A nanobody against an anti-sigma factor antagonist

A phenylalanine on a loop is the landmark of this site on an anti-sigma factor antagonist from Alphaproteobacteria. Beside it lies a helical surface rich in leucine and edged with charged residues. Every structure and binding outcome described here is a computational prediction, and none comes from an experiment.

Target sequence: MSGTISVERSDKETVINIKGRFNFEMHSQFRTAYQEDTSKGQKGRKFVIDLSGTEYIDSSALGMLLLLREEAGTNESDIEIINAKPEIRKILETANFQRLFKIS

Starting nanobody: QVQLVETGGGLVQAGGSLRLSCAASGNTSNIDVTGWYRQAPGKQRELVAAIYNDGRTKYADSVQGRFTISRDNAKNAVYLQMNSLTPEDTAVYFCNALAINLGRTLSARDYWGQGTQVTVSS

In silico complex, binder last:
């Protein structure tokens, strides 16, 4: 069972849409989605993770979100997670992700 | 810090087998999942197989039934047994480990080996 990732980039932000199952199978695709935006030491870039199509996440998905934060500039990046379905939002909040990510 | 070293690559005839080994050293206690990736010339790196800390495994459709991932915790090693190889399996194979801390400190680290070449001749 696979998921898909699509990316929309503008001058100010990168939007990463994740559809289906967000797990370790997506690891390479997820890194590719943001790696161009983080490899040049750019700080303050906004990332939006759109989970509207996401049906499932696991611990590796939580890890991948944390990896993005580490590469974007810990504590200085603006990363928002949007449109999570109620079950997924509860997983994020139980892991205390609201302390590091804006969840709306 | 975790260091990953791949071994077991090489040249093999189609239909043959190879066993890749990924030895981990350093602070391995937080590794949540270890995976094998491959990258053929001109293609993006793709997941081949993964094994989670709880023992669950995942495989790419293209290798299901031919490849087996396994772990030896005493040796801090993860193996990829590759059977019934075809030329389409030719690639550099990379070991990756994702370490995750979800306690009071929320962090993750991504570790990669240098890769090992697998070449399958017809």
């Amino acid at each position: 069972m696979s998921g898909t990732i699509s990316v929309e980039r503008s001058d100010k932000e990168t939007v990463i849409n994740i559809k289906g199952r967000f797990n370790f199978e997506m690891h390479s695709q997820f890194r590719t989605a943001y790696q161009e935006d983080t490899s040049k030491g750019q700080k303050g870039r906004k990332f939006v993770i759109d989970l509207s199509g996401t049906e499932y996440i696991d611990s590796s998905a939580l890890g991948m979100l944390l990896l993005l934060r580490e590469e974007a500039g810990t504590n200085e990046s603006d990363i928002e997670i949007i449109n999570a379905k109620p079950e997924i939002r509860k997983i994020l909040e139980t892991a205390n992700f609201q302390r590091l990510f804006k969840i709306s | 810090q975790v260091q990953l070293v791949e071994t077991g690559g090489g040249l093999v005839q189609a239909g043959g087998s190879l066993r890749l080994s990924c030895a981990a050293s350093g602070n391995t206690s937080n590794i949540d999942v270890t995976g094998w990736y491959r990258q053929a010339p001109g293609k993006q790196r793709e997941l081949v197989a993964a094994i989670y800390n709880d023992g669950r495994t995942k495989y790419a459709d293209s290798v299901q039934g031919r490849f087996t991932i396994s772990r030896d915790n005493a040796k801090n090693a993860v193996y990829l047994q590759m059977n019934s190889l075809t030329p389409e399996d030719t690639a550099v194979y990379f070991c990756n480990a994702l370490a995750i801390n979800l306690g009071r400190t929320l962090s993750a680290r991504d570790y990669w080996g240098q890769g090992t070449q697998v070449t399958v001749s017809s």

Numbering runs sequentially along each chain rather than by an antibody scheme, and all substitutions are in the nanobody. Initially, nanobody V33, Y37, L47, A50, Y52 and L98 surround that phenylalanine, target F24. CDR3 lies across target G63, L66 and L67, and its D110 reaches target H27 and R31. Each mutant is built on the best design so far and compared with it.

The first mutant, Y52F with D110E, is predicted to leave binding about the same. In CDR2, F52 still rests on target F24 but lacks the hydroxyl that bonded to target D58. E110 keeps the aspartate's hydrogen bond to target H27 and salt bridge to R31, though it sits near the like charge of E71. Neither substitution is kept.

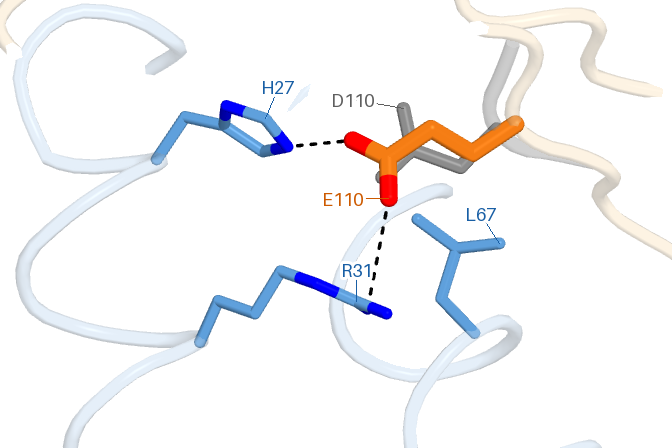
D110E beside target H27, R31 and L67, with the old side chain gray, the new one orange and target residues blue. Each close-up shows one of several predicted models, with close polar atoms joined by dashes; some don't hold up in repeat predictions, and the text doesn't count them.

G35R, in CDR1, is predicted to weaken binding greatly. The glycine only grazes target F24. The arginine hydrogen-bonds to target H27, but nanobody V33, Y37 and L98 all lose their hold on F24, suggesting that its bulk disrupts the pocket around the ring.

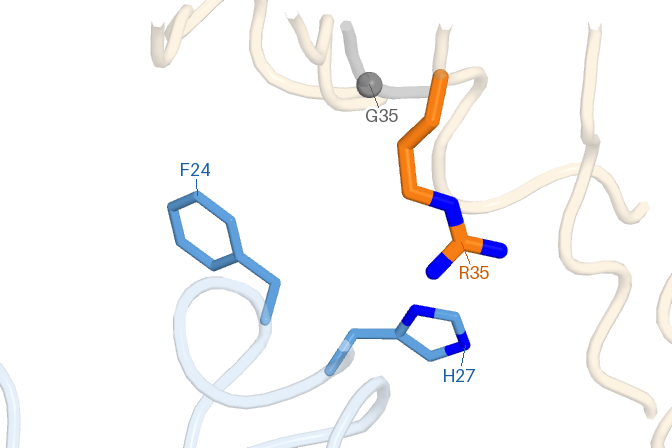
G35R with target F24 and H27.

With I100L and R109F in CDR3, predicted binding hardly changes. L100 covers target G63 as the isoleucine did and also reaches S59, while position 109 only brushes target L67 with either side chain. The starting design stays.

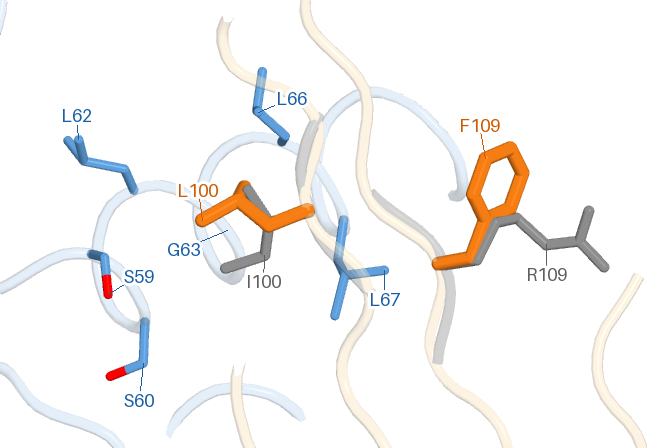
I100L and R109F near target S59, G63 and L67.

Pairing I100E with R109L is predicted to weaken binding. E100 hydrogen-bonds to the backbone of target G63, and L109 remains as peripheral as the arginine. Partly burying a carboxylate may cost more than that bond repays, although the two substitutions are not tested separately.

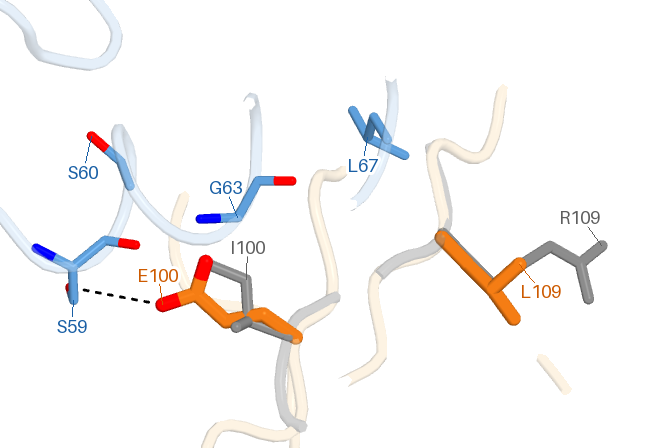
I100E and R109L near target S60, G63 and L67.

Predicted binding weakens sharply with V33I and L106V. In CDR1, I33 keeps target F24 and adds S60. In CDR3, the shorter V106 retains target L66 and L100 but no longer reaches N96. Either crowding at 33 or poorer filling at 106 could be responsible.

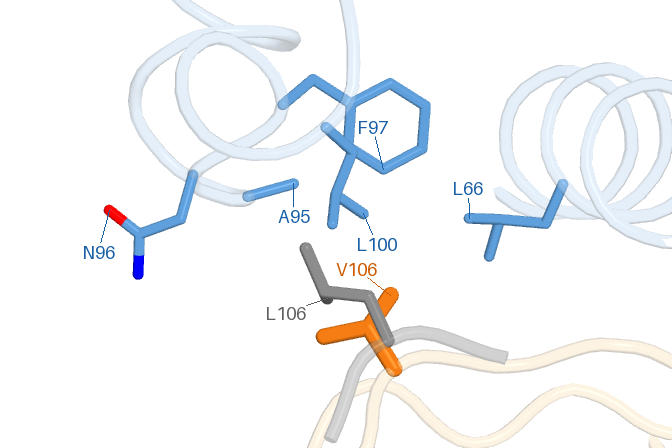
L106V among target L66, N96, F97 and L100.

The mutant carrying G35K and D110F is also predicted to bind far more weakly. No reliable pose emerges, so its contacts cannot be read. Lysine may crowd the space beside target F24, as arginine seemed to, and phenylalanine cannot reproduce the aspartate's polar bonds to target H27 and R31.

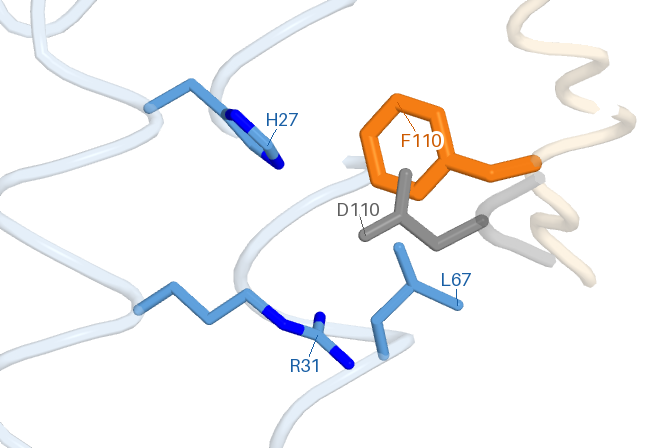
D110F with target H27, R31 and L67.

V33D on its own is predicted to weaken binding. The aspartate stays against target F24 and hydrogen-bonds to S60, and nanobody K58 gains a salt bridge to target E25. However, nanobody D32 loses its bond to target S59, and Y37 and L47 come away from F24. A charge probably suits the lining of this pocket poorly.

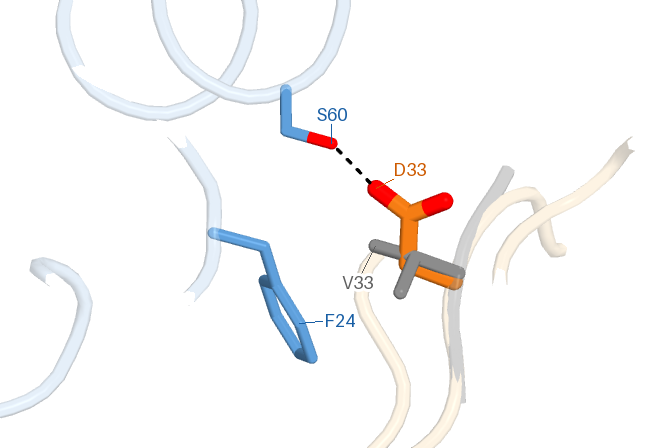
V33D beside target F24 and S60.

L102T, in CDR3, makes no appreciable difference to predicted binding. The leucine only skims target L62, L66 and F97, and the threonine has no lasting contact, so there seems little to lose. The starting design remains the best so far.

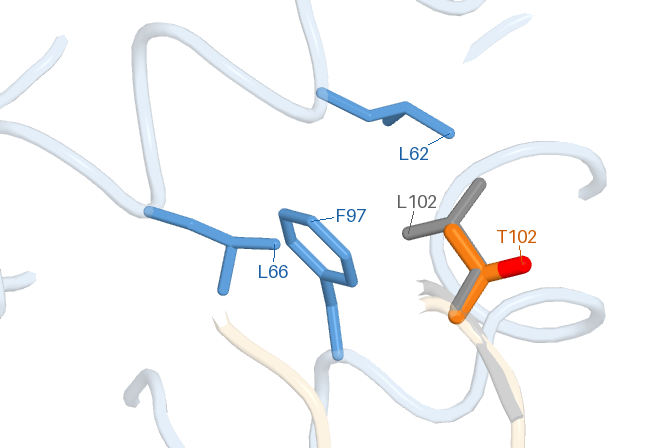
L102T near target L62, L66 and F97.

Together, A50I and D110R are predicted to strengthen binding. In CDR2, the larger I50 spans target F24 and E25, and nanobody K58 now lies against E25, although L47 leaves F24. R110 keeps the hydrogen bond to target H27 and trades the salt bridge with R31 for one with E71, at the price of a positive charge near R31. This comparison cannot divide the credit, and both substitutions are carried forward.

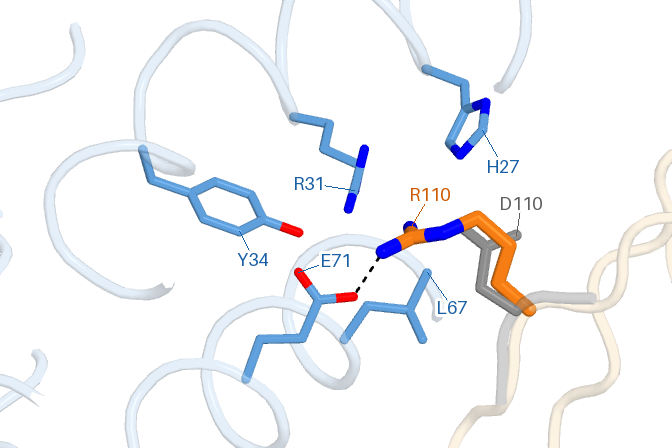
D110R among target H27, R31, L67 and E71.

K58Y, in CDR2, is predicted to weaken binding severely. The lysine lies along target E25 and forms a salt bridge with it, whereas the tyrosine mutant has no dependable pose. Losing the charge pair is a plausible cause, as is the bulk of the ring.

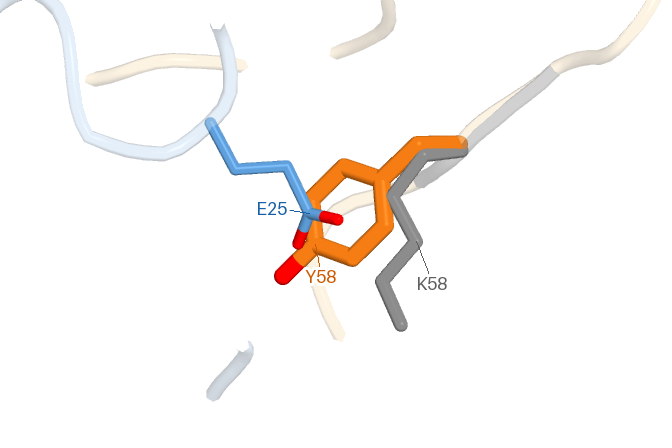
K58Y near target E25, with the mutant laid onto the earlier design's pose.

A large predicted loss of binding follows L102R. In this background the leucine rests on target L62. The arginine merely grazes target S59, and nanobody R104 loses its backbone hydrogen bond to target R99. Since threonine was tolerated earlier, the trouble is probably a long, charged side chain beside a hydrophobic patch, more than the absence of leucine.

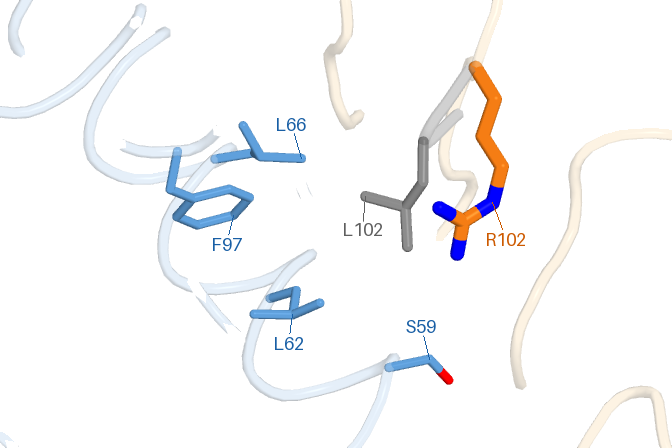
L102R with target S59, L62, L66 and F97.

The combination of I100V and R109G is predicted to strengthen binding. V100 still covers target G63, G109 remains marginal to L67, and nanobody D32 settles against target S59. These small changes do not really explain the gain, though smaller side chains may let CDR3 seat more comfortably. The pair joins the best design so far.

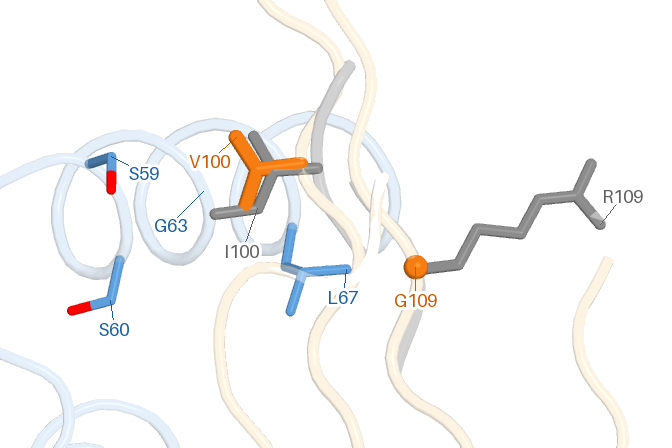
I100V and R109G near target S59, G63 and L67.

L106F with G109Y is predicted to weaken binding drastically, and the complex cannot be modelled with confidence. L106 had been nestled among target L66, N96, F97 and L100, where a rigid ring may not fit. Position 109 accepted phenylalanine in an earlier mutant, which points suspicion toward 106 without settling the matter.

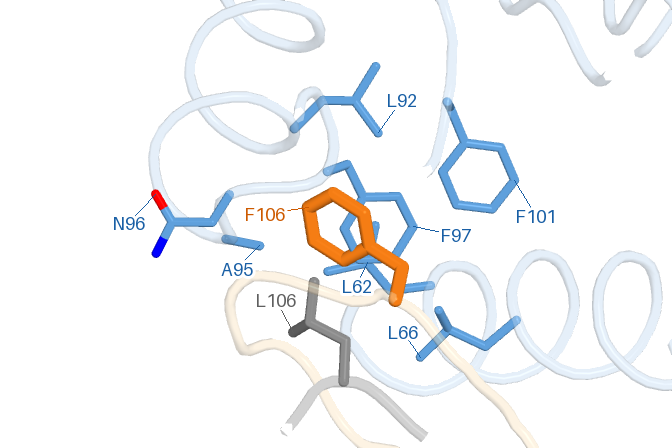
L106F near target L66, N96 and F97, with the mutant laid onto the earlier design's pose.

Restoring the original aspartate, R110D, is predicted to strengthen binding, and this substitution is kept. D110 retains the hydrogen bond to target H27 and the contact with L67, and framework W112 returns to H27. The salt bridge to target E71 goes, as does one between nanobody R56 and target D58, and the original bridge to R31 does not reappear. Relief of repulsion from R31 may account for the gain. In hindsight, A50I probably drove the earlier improvement it shared with D110R.

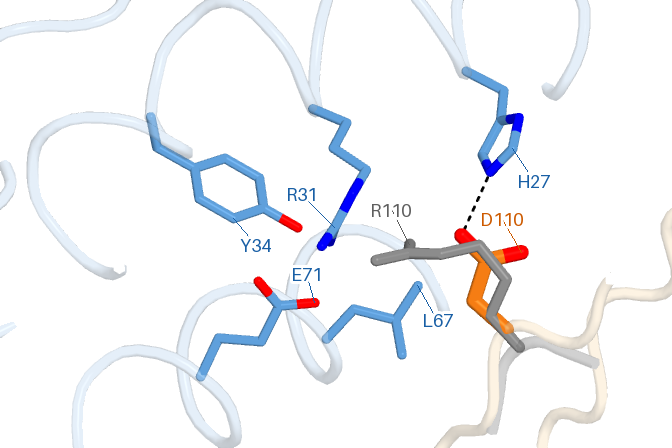
R110D among target H27, R31, L67 and E71.

Predicted binding weakens when I50R is combined with D110M. R50 touches target F24 but, despite its charge, loses E25. M110 lies against target F24, H27 and L67 without the hydrogen bond to H27. Nanobody Y37 and W112 also lose their contacts with H27, and Y52 leaves F24. Both subsites appear disturbed, and neither substitution can be blamed alone.

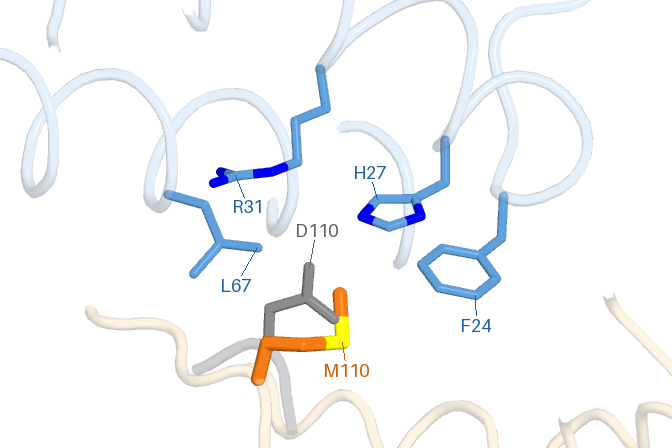
D110M with target F24, H27, R31 and L67.

A108L, in CDR3, is predicted to weaken binding greatly, leaving no trustworthy pose. The alanine fits against target G63 and L67, with a backbone hydrogen bond to E70. A leucine probably holds the loop off this closely approached helix.

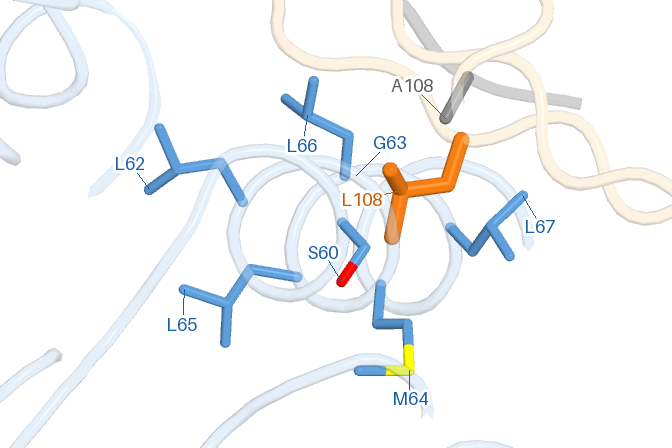
A108L near target G63, L66 and L67, with the mutant laid onto the earlier design's pose.

The best design overall carries A50I, I100V and R109G, with D110 back as it began. It has a confidently modelled interface and is predicted to bind far more strongly than the starting nanobody.

Final nanobody: QVQLVETGGGLVQAGGSLRLSCAASGNTSNIDVTGWYRQAPGKQRELVAIIYNDGRTKYADSVQGRFTISRDNAKNAVYLQMNSLTPEDTAVYFCNALAVNLGRTLSAGDYWGQGTQVTVSS

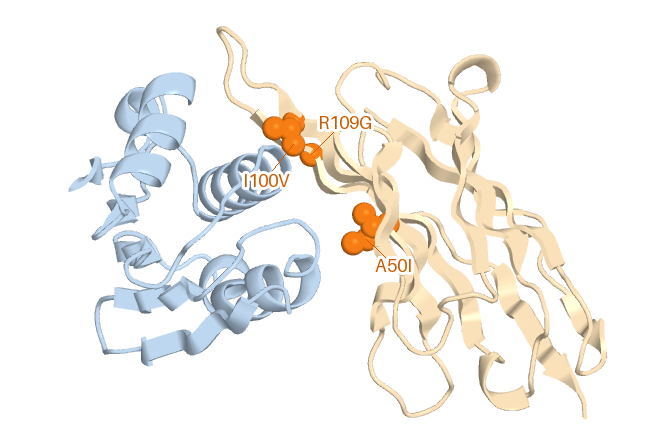
The final complex, with the target pale blue, the nanobody pale orange and side chains that differ from the start as orange spheres.

The predictions favor an uncharged, largely hydrophobic pocket around target F24, made from nanobody V33, I50, Y52 and L98, with glycine leaving room at 35. At its rim, they favor lysine at 58 to pair with target E25, and aspartate at 110 to hydrogen-bond with target H27, supported by Y37 and W112. Along the target's helical surface, the preferred CDR3 has a compact hydrophobic residue at 100 and alanine at 108 over G63, and leucine at 106 against L66, F97 and L100. Glycine at 109 is favored too, though only in company with V100.

The models argue against long side chains at 35, extra bulk at 108, and charge at 33, 102 and probably 100. Resizing L106 also looks risky, although it is only tried alongside other substitutions. On this target, a new hydrogen bond or salt bridge appears to be a poor trade whenever it unsettles the close packing around F24 or along the helix.